Designing a nanobody against a bacterial DUF1616 domain-containing protein

Target sequence: MGILNEDKKAEDYPTRAAVNDTISFYVTVGNHLKRDLSFQVQVKRGNKDTKLAPDVPTNGSLDFIVGNFTISNREDWISQKLNISFSQIGENQIIITELWQIKNNIPEFYTKLWVRLNITN

Starting nanobody, numbered sequentially like the target: QVQLVESGGGLVQAGGSLRLSCAASGYTSGTYYMGWYRQAPGKERELVAGINVDVGLTYYADSVKGRFTISRDNAKNTVYLQMNSLKPEDTAVYYCAAQQLRKDLIRYWGQGTQVTVSS

The two are predicted to dock like this:
């Protein structure tokens, strides 16, 4: 799993944005499980109080879900352009991407990535 | 192209119930999720309940699990949010949204309906 900036690079993520400005990004998923991978991506907002403990979903505020998708072994997937904005000023705001596997029509948390930024006027 | 019309908001006492409705019309081809969002003053907009329109898979925010139920009438392109055991912290503007998957992820929004839960 990866997060790409609006230029589709895994670098130079925005460190600040204005209130209500659109932040564009992409999510990538590679399947190396030697079987089909069915999944969804959950996009959340976090802040300074958000728990980012390993191996568990965050308590961030869910904004949208992308999926469900199925990719074959050794396939890579890149999302459509995803947009998120923040309506509240604050330091240590977080864009969170969570990968959830779909097993028997049930989403199961797999992993997460995140990007921190400050939201200003 | 997609038009969403919400109804069912209002004022209710804590512990009470409300049922929100969202009727979708216009060009709805390609819609794969419908959901209810809420935004309270000073907070970020959040998805509280969603439904995958193809397979009926539902999603709930932790804060509403067990109290809110999303359902869909396939024949009418209408989603409902049954809100039970309402709390003052559920006070917000509630928005219906429909998601389409094109070149970009596209969300269509209703105008919003106010839900106020008095203590």

Every structure and binding outcome here is a computational prediction, not a measurement.

1. Problem: The binder's Arg107, in CDR3, forms a salt bridge with target Asp63, hydrogen-bonds to its backbone and rests against Phe64. Would Arg107 to Asn leave predicted binding unaffected? Solution: No, it drops sharply, and no reliable pose emerges. Short, neutral asparagine cannot supply the salt bridge, which probably matters.

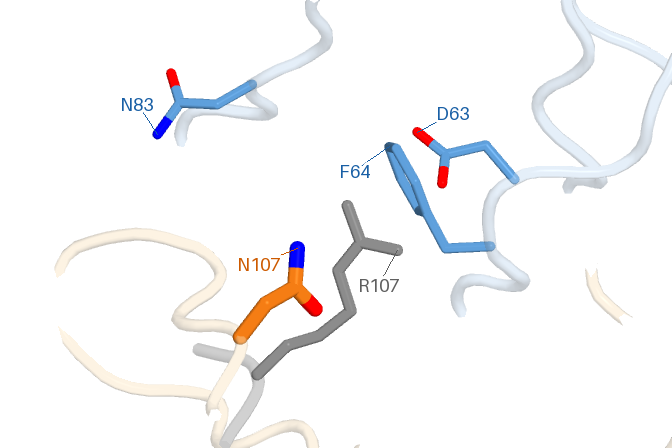
Arg107 to Asn near Asp63 and Phe64, with the old side chain gray, the new one orange and target residues blue. The close-ups each come from a single predicted structure, whose polar contacts are dashed; only those that persist from model to model count as bonds in the text.

2. Problem: The starting sequence is still the working design. Is a colleague right that Arg107 to Tyr, at the same spot beside target Asp63 and Phe64, binds more poorly? Solution: Yes, the prediction is far worse, again without a dependable pose. An aromatic ring apparently cannot stand in for arginine's charge and reach.

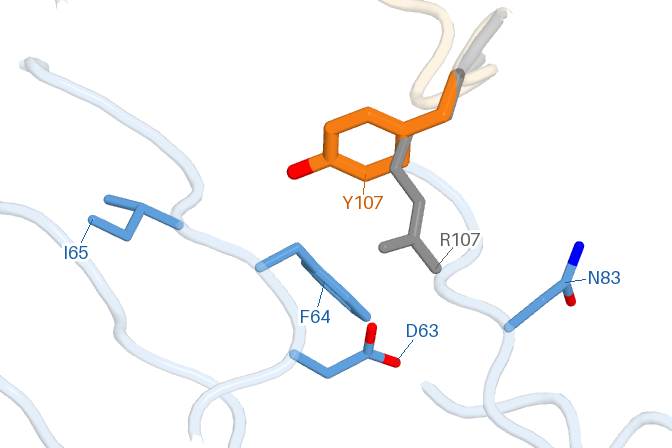
Arg107 to Tyr, overlaid on the earlier pose, near target Asp63 and Phe64.

3. Problem: Binder Tyr32, in CDR1, hydrogen-bonds to the backbone of target Ile65. Is Tyr32 to Phe the better binder? Solution: No, it is predicted to be poorer. Phenylalanine only grazes Ile65, Val66 and Gly67, suggesting that tyrosine's hydroxyl anchors this loop to the target strand.

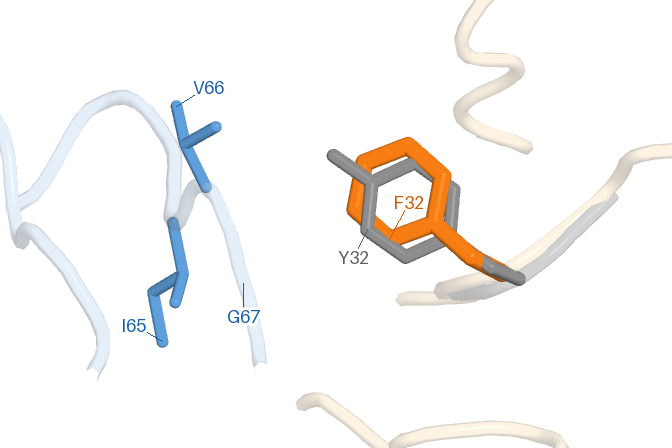
Tyr32 to Phe near target Ile65, Val66 and Gly67.

4. Problem: Binder Val55, in CDR2, just brushes target Asn105. Does Val55 to Leu make the binder less sticky? Solution: Yes, far less in the prediction, which finds no convincing pose. So faint an original contact does not explain a loss this large.

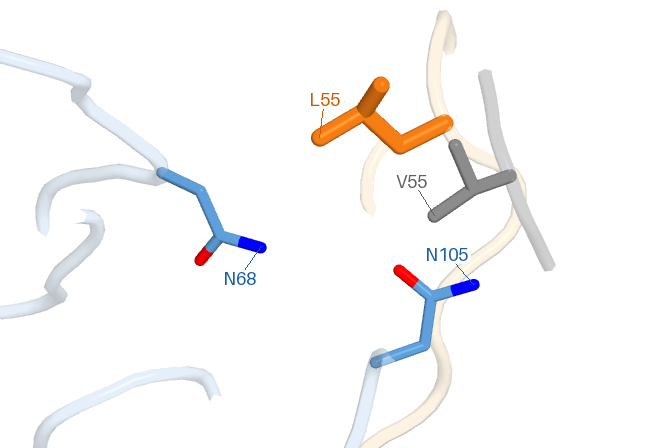
Val55 to Leu near target Asn68 and Asn105.

5. Problem: Binder Tyr59, in CDR2, lies against target Leu62 and Ile65. Would ordering Tyr59 to Asp give a better binder? Solution: Yes, a better one is predicted, and it becomes the working design. Aspartate keeps the Ile65 contact but loses Leu62. The contacts do not explain the gain, though the ring seems dispensable.

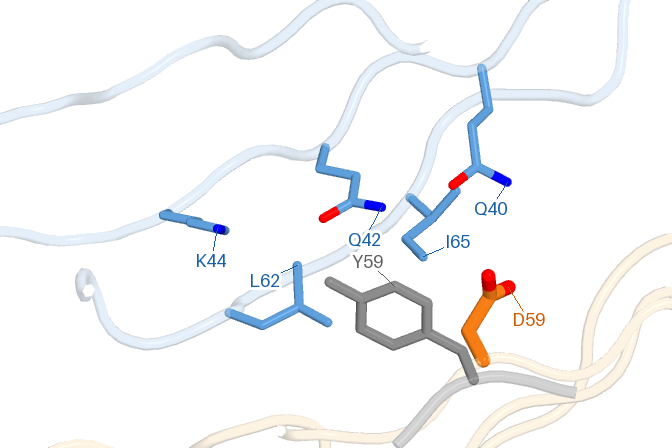
Tyr59 to Asp near target Gln40, Leu62 and Ile65.

6. Problem: Binder Leu101, in CDR3, sits against target Phe69 and Gln80. Does Leu101 to Phe outperform the working design? Solution: No, it is predicted to underperform badly. Phenylalanine meets the same residues, so the cause is unclear; a rigid ring may fit less well than leucine.

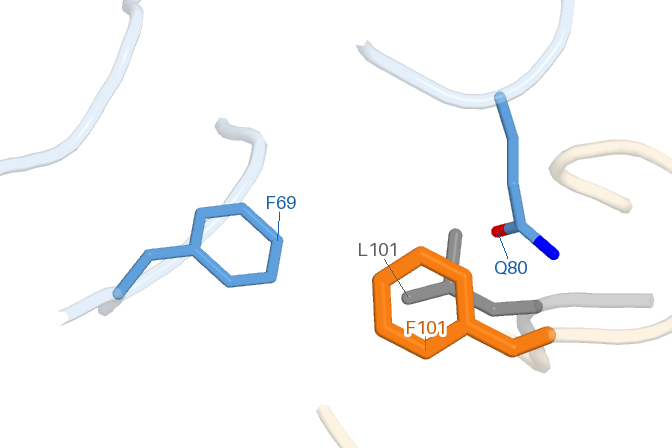
Leu101 to Phe near target Phe69 and Gln80.

7. Problem: Binder Val55 now skims target Asn68, while Asp104, in CDR3, leans on target Lys81. Would Val55 to Thr with Asp104 to Ser leave binding unaffected? Solution: No, predicted binding rises, and both are carried forward. Thr55 grazes Asn68 and Asn105, Ser104 stays against Lys81, and binder Leu101 gains contact with Val66. Small, neutral polar side chains may suit these spots, but neither substitution can be credited alone.

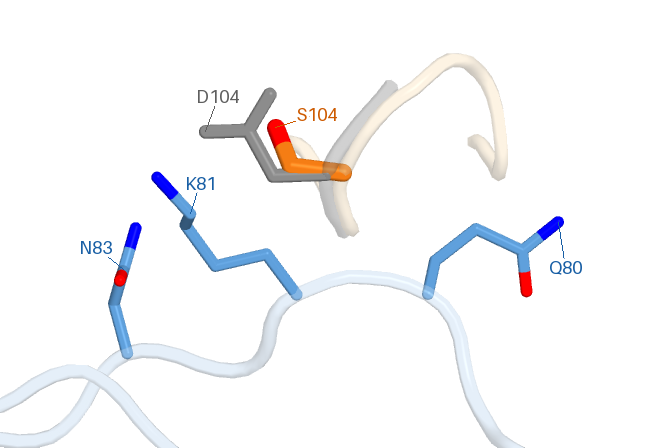
Asp104 to Ser near target Gln80, Lys81 and Asn83.

8. Problem: Binder Leu57, in CDR2, contacts target Ile102, Asn105 and Pro107. Is it true that Leu57 to Phe binds more poorly? Solution: No, predicted binding is comparable, and Leu57 stays. The ring also reaches Asn68, and binder Asp59 gains a hydrogen bond to Gln40. However, binder Tyr32 and Tyr33 lose their hold on Ile65, and Leu101 on Val66, so gains and losses may cancel.

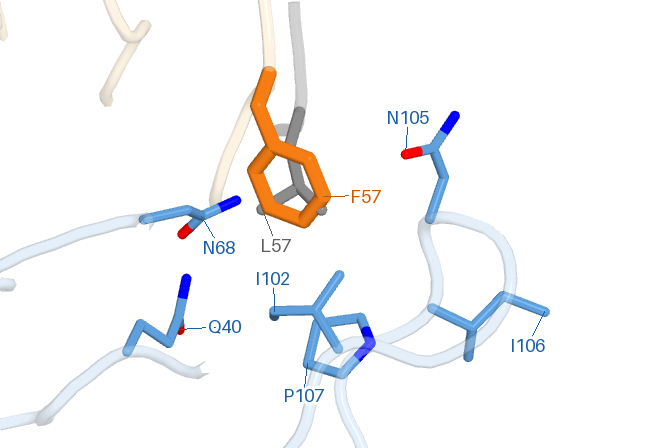
Leu57 to Phe near target Asn68, Ile102, Asn105 and Pro107.

9. Problem: Binder Leu105, in CDR3, nestles against target Phe64 and Leu82 and shares a backbone hydrogen bond with Lys81; Arg107 pairs with Asp63. Is Leu105 to Arg with Arg107 to Tyr a better binder? Solution: No, it is predicted to be far poorer, with no trustworthy pose. Tyr107 was already damaging alone, so the effect of Arg105 cannot be separated.

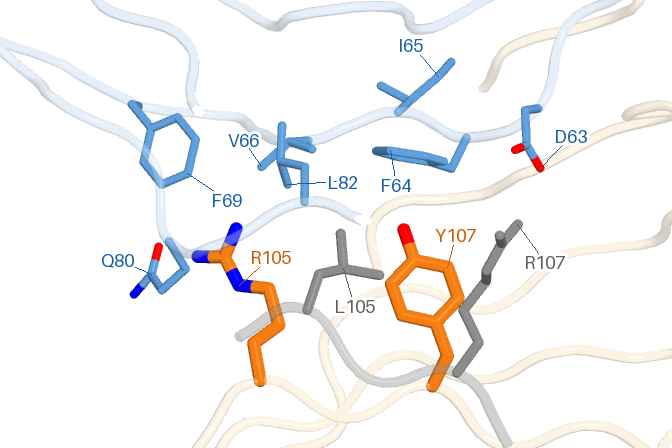
Leu105 to Arg and Arg107 to Tyr, overlaid on the earlier pose, near target Asp63, Phe64 and Leu82.

10. Problem: With Leu105 to Ile alone, at that same site by target Phe64, Lys81 and Leu82, does the binder become less sticky? Solution: Yes, it is predicted to. Isoleucine touches Phe64, Val66 and Leu82, but the backbone bond to Lys81 disappears, as does binder Leu101's contact with Val66. Branching nearer the backbone may disturb the loop's fit.

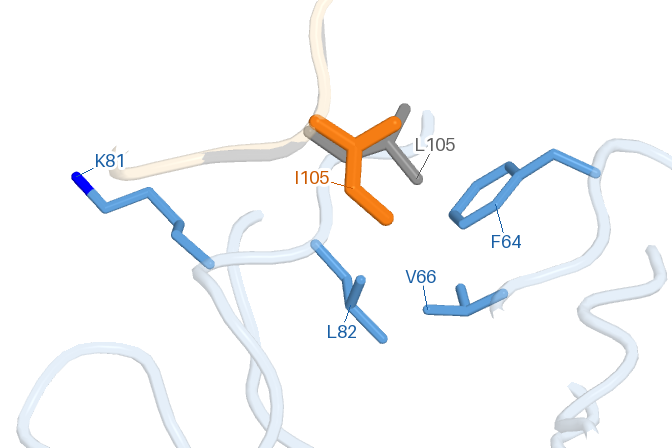
Leu105 to Ile near target Phe64, Val66, Lys81 and Leu82.

11. Problem: Binder Ser104 rests on target Lys81. Would ordering Ser104 to Arg give a better binder? Solution: No, a worse one is predicted. Arginine still touches Lys81, while binder Leu101 loses Val66. A long, positive side chain is plausibly unwelcome beside lysine.

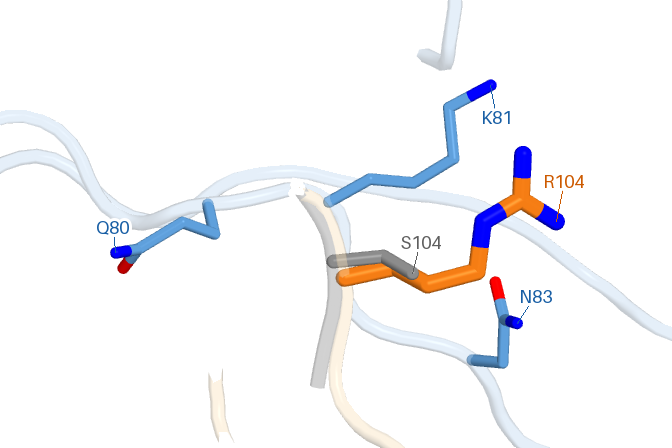
Ser104 to Arg near target Gln80, Lys81 and Asn83.

12. Problem: Binder Thr55 lightly touches target Asn68 and Asn105, and Asp59 contacts Ile65. Does Thr55 to Ile with Asp59 to Phe outperform the working design? Solution: No, the mutant is predicted to underperform. Ile55 settles against Asn68 and Phe59 reaches Leu62 as well as Ile65, but binder Leu57 loses Pro107 and Leu101 loses Val66. Added hydrophobic bulk may shift CDR2, though either substitution could be responsible.

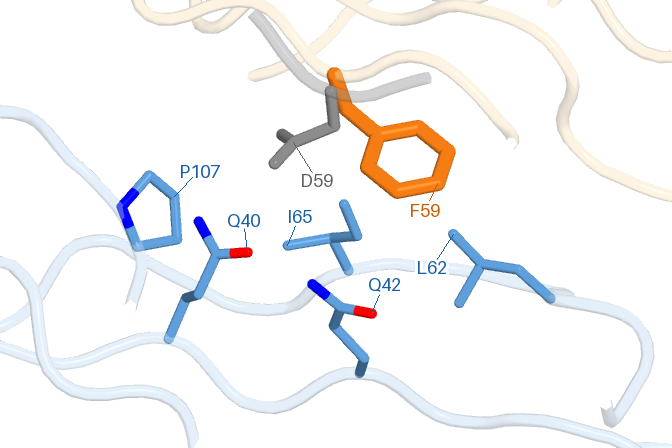
Asp59 to Phe near target Leu62, Ile65 and Pro107.

13. Problem: Binder Gln99, in CDR3, hydrogen-bonds to the backbone of target Ile65. Would Gln99 to Tyr leave binding unaffected? Solution: No, predicted binding drops. Tyrosine trades that bond for contact with Phe64, and binder Leu101 loses Val66. The ring may be too bulky here.

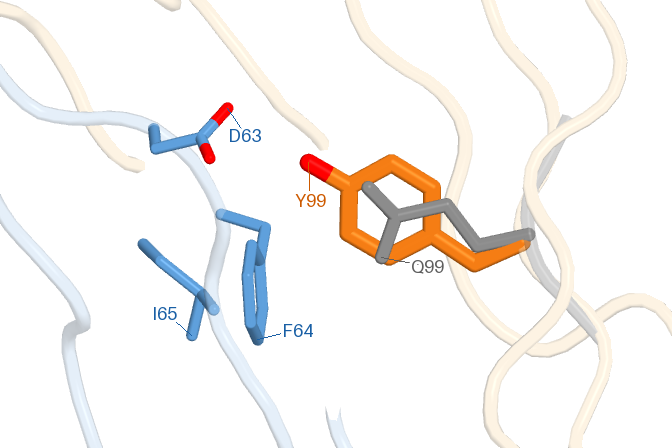
Gln99 to Tyr near target Asp63, Phe64 and Ile65.

14. Problem: Binder Leu57 lies against target Ile102, Asn105 and Pro107, and Asp59 against Ile65. Is a colleague right that Leu57 to Thr with Asp59 to Glu binds more poorly? Solution: Yes, according to the prediction. Thr57 hydrogen-bonds to Asn105 and keeps Pro107, Glu59 keeps Ile65, and binder Arg102 gains a backbone bond to Gln80. Lost hydrophobic contact with Ile102 may outweigh the new bonds, but neither substitution is tested alone.

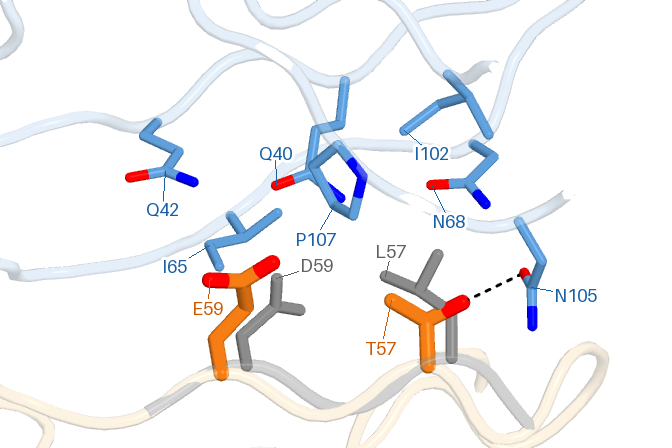
Leu57 to Thr and Asp59 to Glu near target Ile65, Ile102, Asn105 and Pro107.

15. Problem: Binder Gln99 still bonds to the backbone of target Ile65. Is Gln99 to Leu the better binder? Solution: Yes, it is predicted to be, and it becomes the working design. Leucine only brushes Phe64 and Ile65, but binder Tyr32 gains contact with Val66, and the backbones of binder Lys103 and Leu105 gain hydrogen bonds to Lys81 and Asn83, respectively. The benefit seems indirect: a medium-sized nonpolar residue may let CDR3 settle along the target strand.

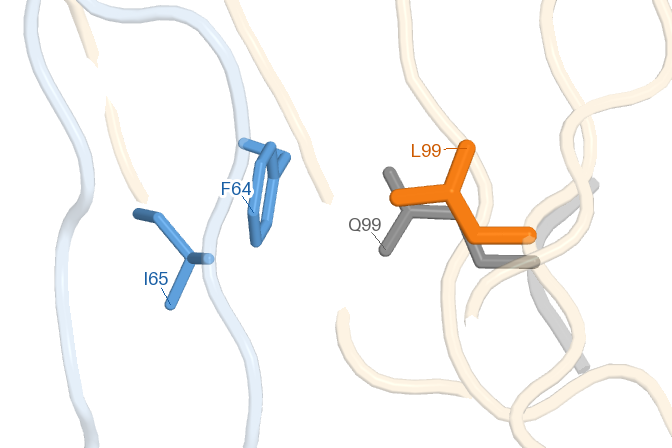
Gln99 to Leu near target Phe64 and Ile65.

16. Problem: Binder Leu99 makes only glancing contact with target Phe64 and Ile65. Does Leu99 to Arg make the binder less sticky? Solution: Yes, far less by prediction, and no credible pose remains. A long, charged side chain probably sits badly beside these hydrophobic residues.

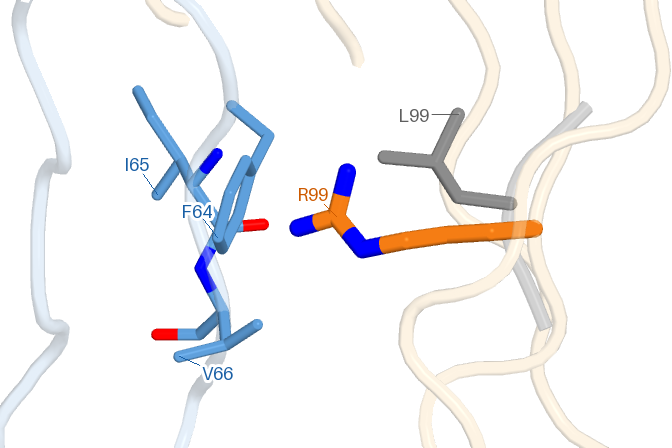
Leu99 to Arg, overlaid on the earlier pose, near target Phe64, Ile65 and Val66.

17. Problem: Binder Leu105 now presses on target Phe64, with its backbone bonded to Lys81 and Asn83. Would ordering Leu105 to Gln give a better binder? Solution: No, a far worse one is predicted. Glutamine touches Phe64 and Leu82 and keeps the Lys81 bond, but loses the bond to Asn83. Binder Leu101 loses Val66, Lys103 loses its Lys81 bond, and Arg107 leaves Phe64 and approaches the like-charged target Arg45. A polar amide in this hydrophobic spot seems to unsettle much of CDR3.

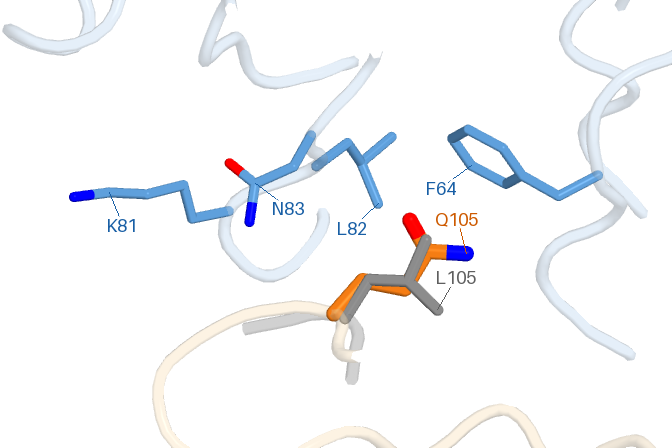
Leu105 to Gln near target Phe64, Lys81, Leu82 and Asn83.

The best design overall is mutant 15, carrying Val55 to Thr, Tyr59 to Asp, Gln99 to Leu and Asp104 to Ser. It is predicted to bind far better than the start, with a confidently modelled interface.

Final sequence: QVQLVESGGGLVQAGGSLRLSCAASGYTSGTYYMGWYRQAPGKERELVAGINVDTGLTDYADSVKGRFTISRDNAKNTVYLQMNSLKPEDTAVYYCAALQLRKSLIRYWGQGTQVTVSS

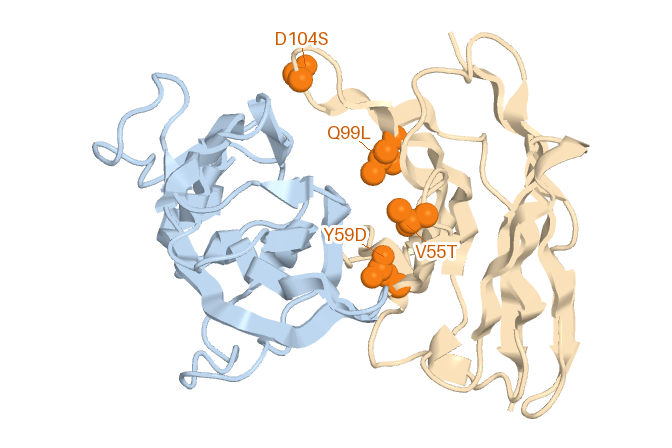
The final complex, with the target pale blue, the binder pale orange and the substituted side chains as orange spheres.

The predictions favor a binder that grips the target strand from Leu62 to Val66 while CDR3 makes backbone hydrogen bonds along Gln80 to Asn83. On the binder, they favor arginine at 107 to pair with target Asp63, leucine at 105 against Phe64, leucine at 101 against Val66 and Gln80, and tyrosine at 32 to bond with the Ile65 backbone. Binder Tyr33 and framework Tyr37 and Leu47 also hold that strand, and Glu44 forms a salt bridge with target Arg45, though none of these is varied.

Around this core, the predictions favor leucine at binder position 99, aspartate at 59, a sizeable hydrophobic residue at 57, and threonine at 55 together with serine at 104. They argue against replacing Arg107, removing the Tyr32 hydroxyl, or putting leucine at 55, arginine at 99 or 104, aromatic rings at 99 or 101, or glutamine or isoleucine at 105.